Side-chain replacements in a nanobody designed against ketosteroid isomerase

The starting design was a nanobody modelled with all three CDR loops against a largely helical face of ketosteroid isomerase from Actinomycetes.

Target sequence: MTTPLQTLSSYNDALAAGDMDAFVALLAPEIVWHQPGSHPLSGDHTGPGAVLDLLGGFMTASAGTFQVRPTDAPRVNGDLVALPVEFSGAREGRADLAMAGTDLFRISGGLIREVWLFSADQDVENAFWA

Starting nanobody: QVQLQESGGGLEQPGGSLRLSCATSGVTSGIYLIGWYRQAPGKQRELVATFGGFTRTDYADFVEGRFTISRDNAKNTVYLQMNGLRPEDTAVYYCHAGKGSIGSREHYDYWGQGTQVTVSS

Computed backbone of the complex, before any changes:
Amino acid sequence: MTTPLQTLSSYNDALAAGDMDAFVALLAPEIVWHQPGSHPLSGDHTGPGAVLDLLGGFMTASAGTFQVRPTDAPRVNGDLVALPVEFSGAREGRADLAMAGTDLFRISGGLIREVWLFSADQDVENAFWA
Amino acid sequence: QVQLQESGGGLEQPGGSLRLSCATSGVTSGIYLIGWYRQAPGKQRELVATFGGFTRTDYADFVEGRFTISRDNAKNTVYLQMNGLRPEDTAVYYCHAGKGSIGSREHYDYWGQGTQVTVSS
């Protein structure tokens, strides 16, 4: 049986490799991804296609410099997994982004079913992605 | 290694149409963006249209609904349908692919050799 931590590990590996087929295979068909804030990519993204479009949006806006990396061990409470991260990127004409955050995953049956992202400074993130 | 080959350029009259094709080869995982840029003589290269993610497309404002980007994943080909051509669309059009991943710092840009589009004045 695939545990939530094993699913998260596969998720992180897929992102690190740029293996978007493996990444999509870990997403439940009914996934909802909650992007915080009030920037053009903020809001709820439903389904694996919408999640791919969200990540593609960040990569495009940042000319490929957008990154997310774990900064500590994940914390588990049942089906919920909280992963401390740092996310970063650069955009022409703006100060570089490097910000602490937390990604909260709901994982069951080997699939990521819901994600909430939390940013240390939402106003700064909003301005960066505007 | 990623290689990009453009085709479909040529000479057209104002109001005419062209369809550009970009065949990709050597593609591995990690292409987050593929699309078209253009460069007129004496000008900087500028974005025309991109295809990223699953269905996401983005167009420069000057396109004004006249161009449509699309792709055929089975043929590893991206297209730019250009309608309502204007003399100011005259440029070399380049296919571009951005390779990178969210989980690593590696990032590469790949460019084709370009295809000339000329719209008579």

Residues were numbered sequentially along each chain, not by an antibody scheme. In CDR1, Tyr32 and Leu33 lay against target Met59, Thr60 and Gly64. In CDR2, Phe54, Thr55 and Arg56 hydrogen-bonded to target Asp53, mostly through their backbone. CDR3 set Ile102 among target Leu55, Met59, Phe66, Gln67 and Val68, while its neighbours bonded to the target's main chain.

All structures and outcomes were computed, with each change judged from a predicted interface rather than an experiment. Each mutant was made from, and compared with, the incumbent, meaning the best design up to that point.

1. Changing leucine 33 to tryptophan and isoleucine 102 to glutamate led to a predicted loss of affinity. Leu33 had rested on target Thr60, and Ile102 on the hydrophobic patch around target Leu55, Met59 and Phe66. The mutant could not be placed reliably. Burying a carboxylate in that patch would be costly, and the indole may have crowded CDR1, but the effects were not separated.

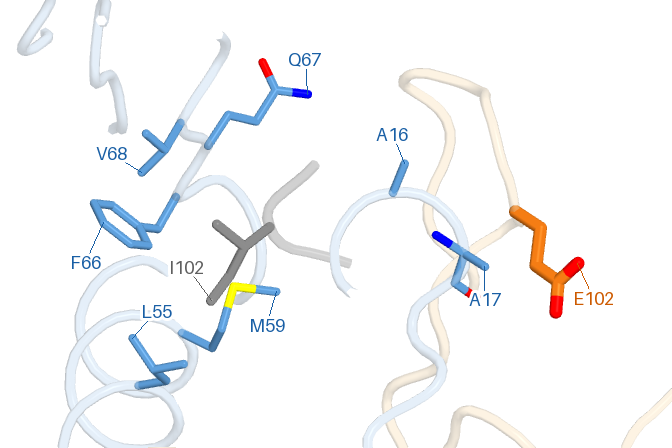
Isoleucine 102 to glutamate, overlaid on the earlier pose near target Leu55, Met59 and Phe66, with the old side chain gray, the new one orange and target residues blue. In every panel, a dashed line is a polar contact in that particular model; only those that persist from model to model count as bonds in the text.

2. The arginine 56 to asparagine mutant was compared with the incumbent, and its predicted binding was judged far worse. Arg56 had lain along target Asp53 and Gly57, with its backbone bonded to the aspartate. No dependable binding mode remained. Asparagine probably lacked the reach to cover this surface, and it also removed a positive charge beside an acidic residue.

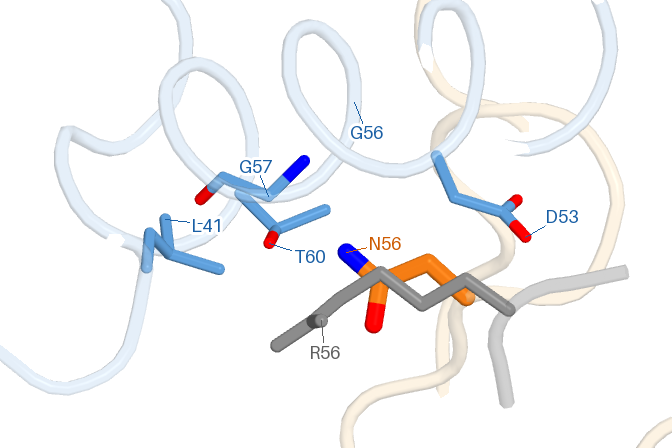
Arginine 56 to asparagine, with target Asp53, Gly57 and Thr60.

3. The effect of phenylalanine 54 to asparagine was to reduce modelled target engagement. The ring had covered target Gly49 and Leu52, while the backbone bonded to target Asp53. The mutant's position was uncertain, but a small polar amide would plausibly be a poor partner for the leucine.

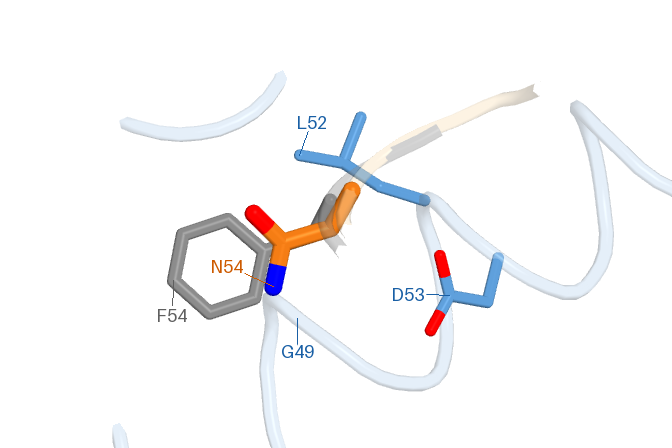
Phenylalanine 54 to asparagine, with target Gly49, Leu52 and Asp53.

4. Leucine 33 to isoleucine, paired with serine 101 to leucine, was classed as strongly affinity-reducing in the prediction. Leu33 had contacted target Thr60, and Ser101 had hydrogen-bonded to the backbone of target Leu15 and Ala16. No convincing complex emerged. Losing the serine hydroxyl, adding bulk in its place or branching the side chain differently at position 33 could each have contributed.

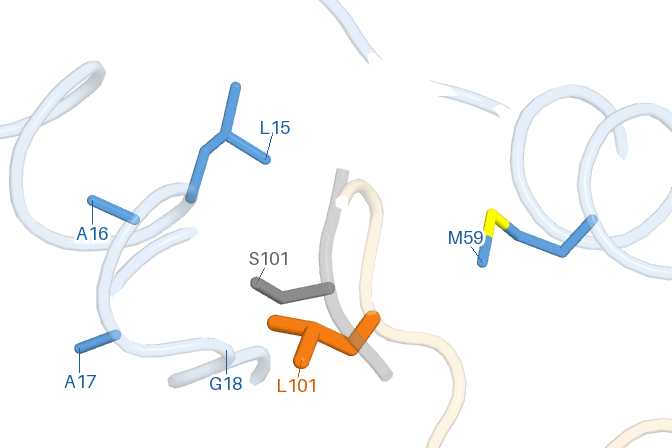
Serine 101 to leucine, with target Leu15, Ala16 and Ala17.

5. All told, the glycine 52 to phenylalanine mutant was predicted to bind far more weakly. Gly52 had only grazed target Asp53, and the mutant found no settled orientation. The glycine lay just ahead of the CDR2 segment holding that aspartate, where a large ring may have collided with the target helix or distorted the loop.

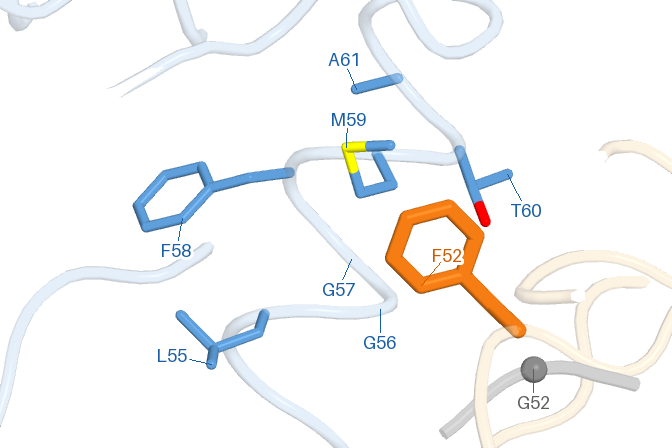
Glycine 52 to phenylalanine, overlaid on the earlier pose near target Gly56, Gly57 and Thr60.

6. When tyrosine 32 to proline was tried, modelled binding dropped sharply. Tyr32 had leaned on target Met59 and Gly64 and hydrogen-bonded to the latter's backbone. The mutant's contacts could not be assigned. Proline offered neither the aromatic surface nor the hydroxyl, and its rigidity may also have reshaped CDR1.

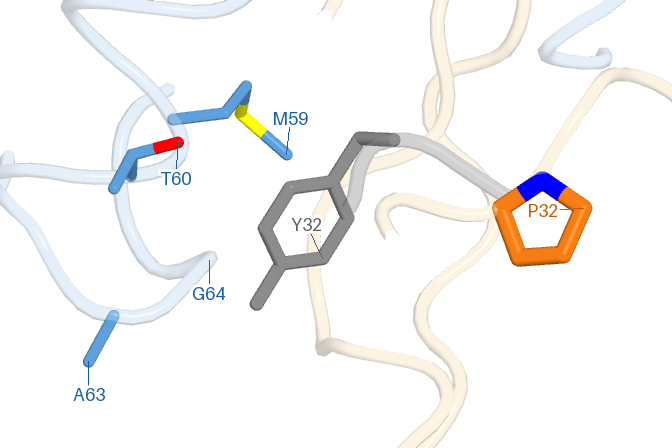
Tyrosine 32 to proline, overlaid on the earlier pose near target Met59 and Gly64.

7. Glycine 53 to isoleucine produced a large loss in predicted affinity. Binder Gly53 had made only glancing contact with target Leu52, Asp53 and Gly56, yet its replacement left no trustworthy pose. As at position 52, the absence of a side chain may have been what let CDR2 turn close to the helix.

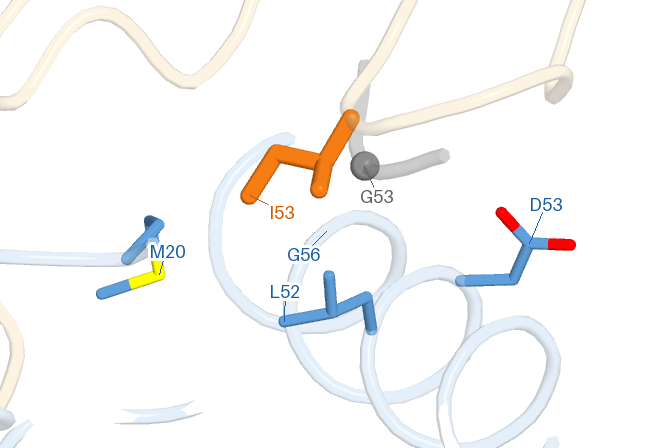
Glycine 53 to isoleucine, with target Met20, Leu52, Asp53 and Gly56.

8. Set against the incumbent, the tyrosine 32 to histidine mutant was judged far worse in computed binding. The tyrosine's contacts with target Met59 and Gly64 gave way to an unresolved interface. Aromatic character alone appeared insufficient, perhaps because the smaller, more polar imidazole had less reach and less hydrophobic surface.

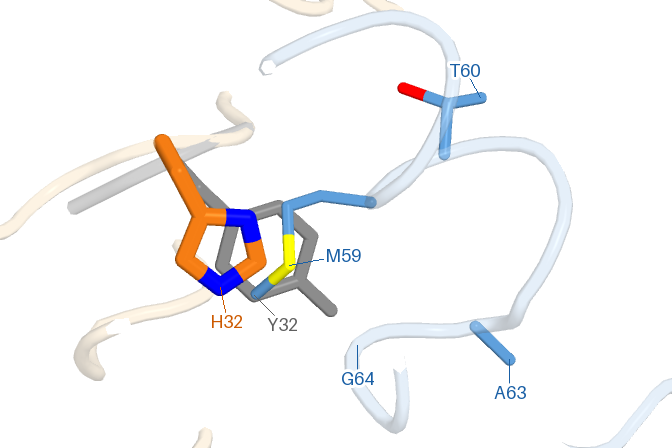
Tyrosine 32 to histidine, with target Met59, Thr60 and Gly64.

9. Changing glycine 103 to threonine reduced predicted engagement relative to the incumbent. Gly103 had shared a main-chain hydrogen bond with target Leu15, whereas the mutant could not be positioned with confidence. A beta-branched residue may have hindered the close approach or loop geometry that glycine allowed. The starting design remained the incumbent.

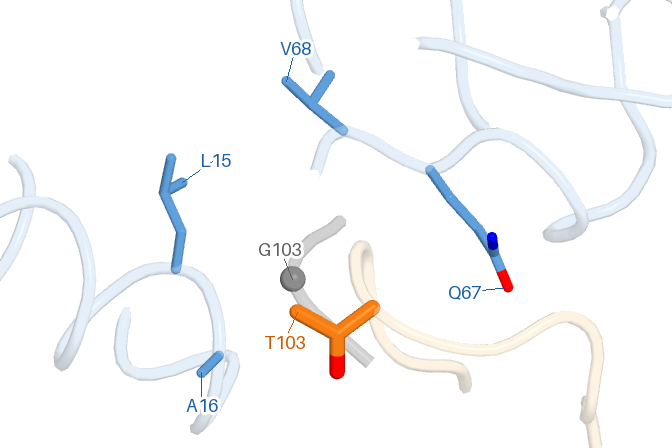
Glycine 103 to threonine, with target Leu15, Ala16, Gln67 and Val68.

10. Tyrosine 32 to tryptophan, together with arginine 105 to asparagine, was predicted to be affinity-enhancing. Trp32 kept the contact with target Met59 but left target Gly64 for a largely hydrophobic site formed by Met20, Leu52, Leu55 and Gly56. Asn105 scarcely reached target Gln67, against which the arginine had lain. Leu33 gained contact with target Met59 and Asp58 with target Thr60, while Ser101 and His107 lost bonds to target Leu15 and Ala63, respectively. Burial of the larger indole was a likely explanation, although neither replacement was tested alone. Both were carried forward.

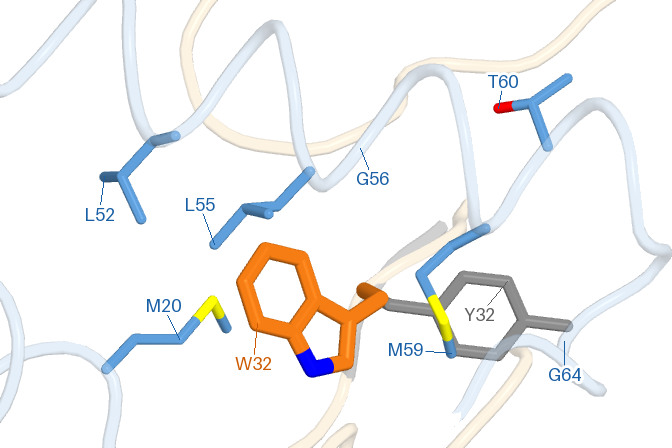
Tyrosine 32 to tryptophan, with target Met20, Leu52, Leu55 and Met59.

11. Overall, the serine 29 to valine mutant was expected to bind much more weakly. In the new incumbent, Ser29 merely skirted target Gly18, Asp19 and Met20, and valine stayed similarly peripheral. Ile102 gained a main-chain bond to target Leu15, and His107 lost its packing against target Gly64. These modest shifts did not explain the size of the loss.

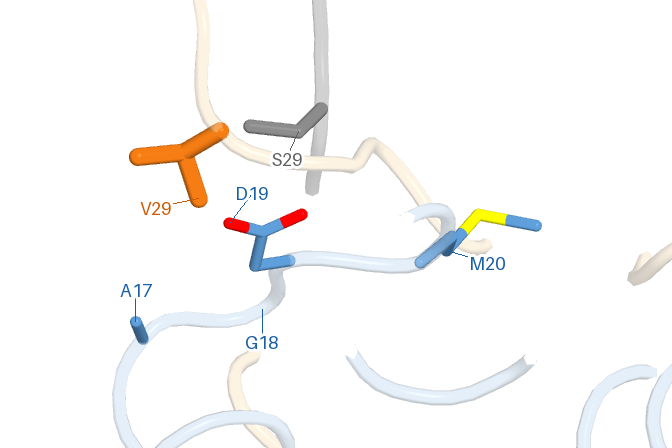
Serine 29 to valine, with target Ala17, Gly18, Asp19 and Met20.

12. When isoleucine 102 to proline was tried, modelled binding rose sharply. Pro102 gave up packing against target Gln67 and Val68 but retained target Leu55, Met59 and Phe66, as well as the main-chain bond to Val68. Trp32 exchanged target Met59 for Leu15 and bonded to the backbone of target Gly18. The Ser101 bond moved from target Ala16 to Leu15, which lost its bond with binder Gly103. Proline may have stiffened CDR3 in a suitable shape while still covering the hydrophobic patch. This mutant became the incumbent.

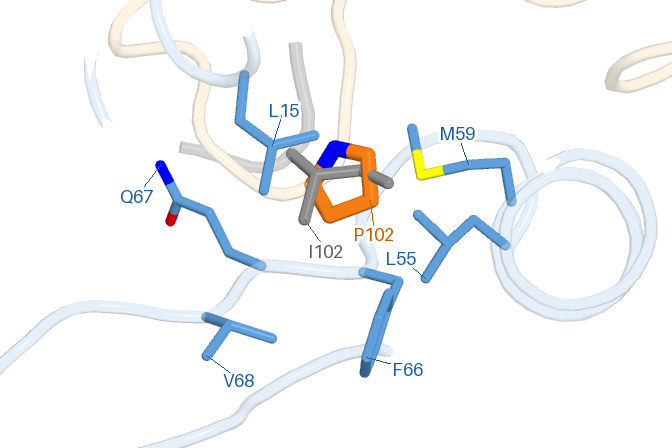
Isoleucine 102 to proline, with target Leu55, Met59, Phe66 and Val68.

13. Phenylalanine 54 to arginine gave a gain in predicted affinity. Arg54 relinquished target Gly49 and the backbone bond to target Asp53, but kept target Leu52, reached target Met20 and formed a salt bridge with target Asp21. Thr55 also lost its backbone bond to target Asp53, while Leu33 gained contact with target Ala63 and Asp58 bonded to target Thr60. Unlike asparagine, arginine was apparently long enough to preserve nonpolar packing while delivering a complementary charge. The replacement was retained.

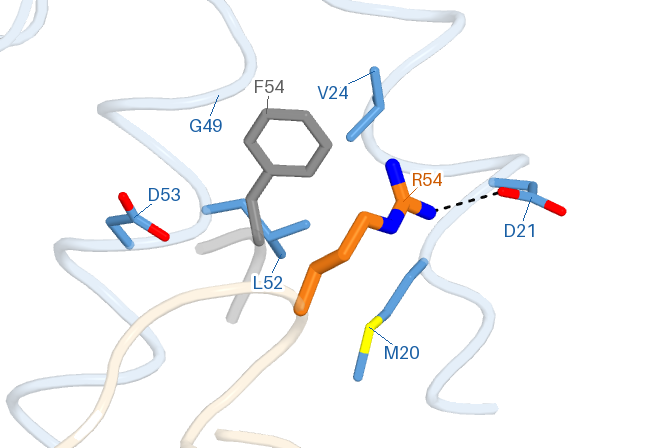
Phenylalanine 54 to arginine, with target Met20, Asp21 and Leu52.

14. A mutant combining arginine 54 to phenylalanine with serine 104 to isoleucine was assessed, and its predicted binding was judged far worse. CDR2 recovered its earlier contacts at the expense of the salt bridge. Ile104 kept a backbone bond to target Gln67 but lacked the serine's bond to target Ala16, and Trp32 lost its hold on target Leu15 and Gly18. The decline exceeded the gain that Arg54 had brought, suggesting an added cost from Ile104, though that replacement was not tested alone.

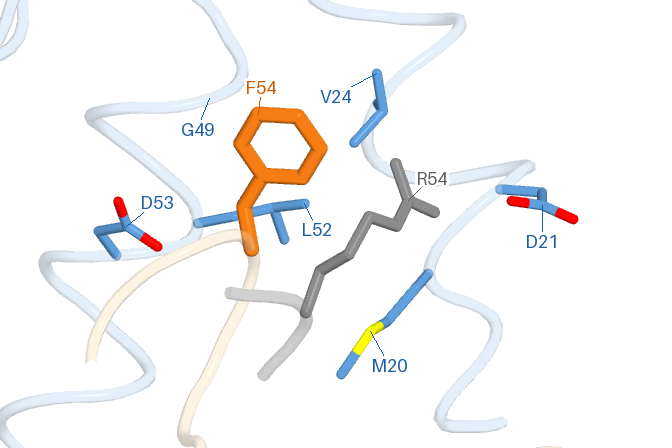
Arginine 54 to phenylalanine, with target Asp21, Gly49, Leu52 and Asp53.

15. The combined effect of glycine 30 to glutamate and leucine 33 to tyrosine was reduced engagement in the prediction. Gly30 had lightly brushed target Ala17 and Gly18, whereas Glu30 lay against target Met20 with its negative charge near target Asp21. Tyr33 kept the leucine's contacts with target Met59, Thr60 and Ala63 and added Gly64. Among other shifts, Ser29 bonded to target Ala17, Trp32 traded target Leu15 for Met59, and Arg56 lost its backbone bond to target Asp53. Charge repulsion, displacement by the larger ring, or both may have outweighed the added contact.

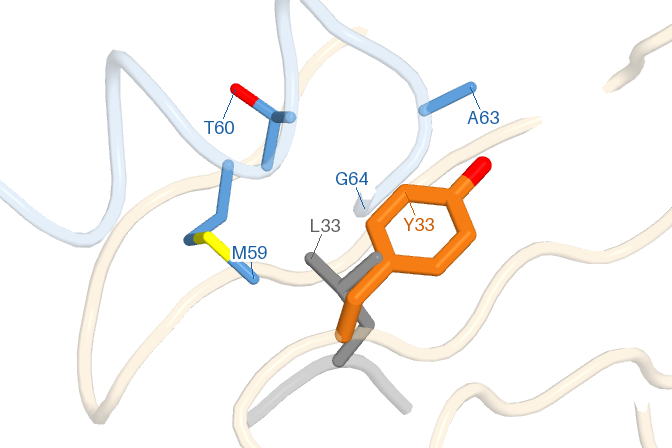
Leucine 33 to tyrosine, with target Met59, Thr60, Ala63 and Gly64.

16. Phenylalanine 51 to tyrosine was computed to be strongly affinity-reducing. Phe51 had been only marginally in contact with target Thr60, yet the mutant yielded no credible complex. The contacts offered no explanation, although the added hydroxyl might have disturbed the nanobody's own packing beneath CDR2.

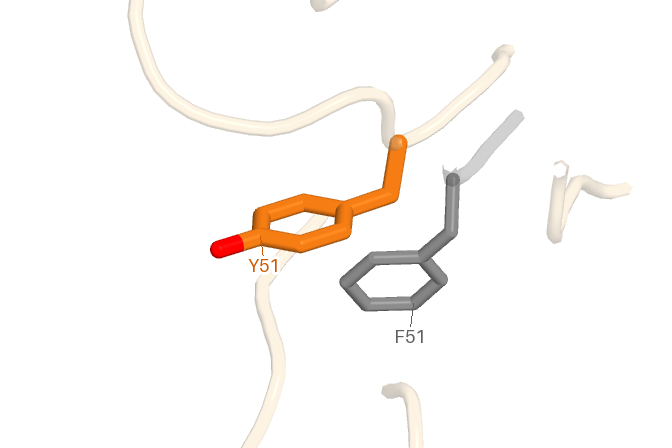
Phenylalanine 51 to tyrosine, with no target residue near enough to be drawn.

17. On balance, the arginine 56 to glutamate mutant was predicted to bind far more weakly. Arg56 had still spanned target Asp53 and Gly57 and bonded to the aspartate through its backbone, while the mutant had no well-defined placement. Repulsion from target Asp53 was plausible, but neutral asparagine had also fared badly, so losing arginine's length or positive charge probably mattered in itself.

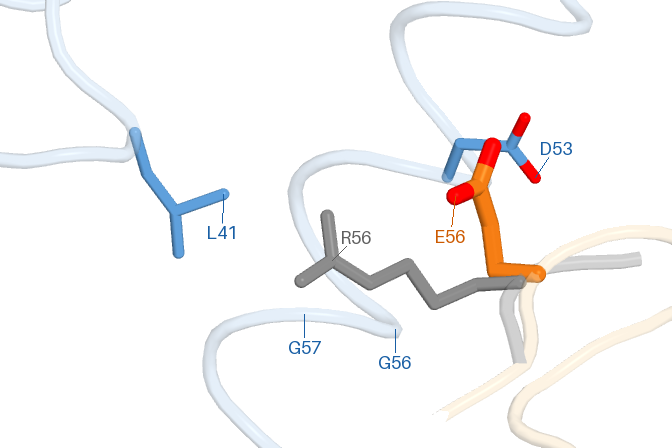
Arginine 56 to glutamate, overlaid on the earlier pose near target Leu41, Asp53 and Gly57.

The best design overall was mutant 13, whose interface was modelled with confidence and whose predicted binding was far better than that of the start. It carried tyrosine 32 to tryptophan, phenylalanine 54 to arginine, isoleucine 102 to proline and arginine 105 to asparagine.

Final nanobody: QVQLQESGGGLEQPGGSLRLSCATSGVTSGIWLIGWYRQAPGKQRELVATFGGRTRTDYADFVEGRFTISRDNAKNTVYLQMNGLRPEDTAVYYCHAGKGSPGSNEHYDYWGQGTQVTVSS

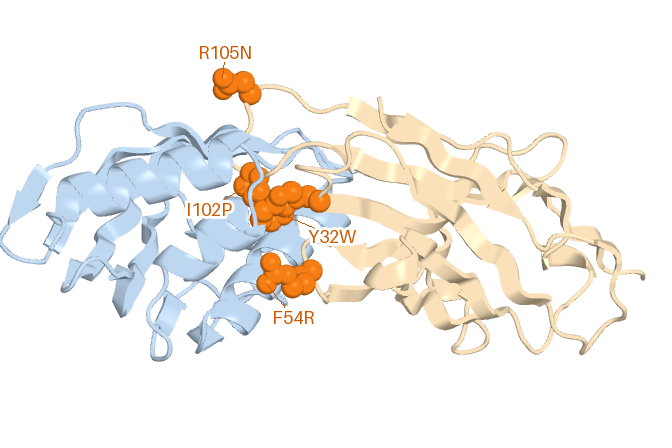
The whole final complex, with the target pale blue, the binder pale orange and side chains that differ from the start as orange spheres.

The predictions favored a binder that covered the target's hydrophobic surface from both CDR1 and CDR3. Position 32 suited a large aromatic residue, with tryptophan reaching target Leu15, Met20, Leu52 and Leu55. Position 102 suited a compact, rigid, nonpolar one, with proline against target Leu55, Met59 and Phe66. Beside the target's acidic residues, long basic side chains were preferred: Arg54 paired with target Asp21, and Arg56 lay along target Asp53, which binder Thr55 also held. Leu33 and Asp58 supported the interface at target Thr60, while the small hydroxyl-bearing Ser101 and Ser104 bonded to the backbone of target Leu15 and Ala16.

The predictions disfavored larger residues in place of binder Gly52, Gly53 and Gly103, smaller rings at position 32, asparagine at 54 or 56, and glutamate at 56. Paired replacements argued less firmly against negative charge near target Asp21 or the hydrophobic patch, and against bulky nonpolar substitutes for the CDR3 serines. Sparse contact did not mark a position as safe to change, since valine at binder position 29 and tyrosine at 51 each brought a large predicted loss.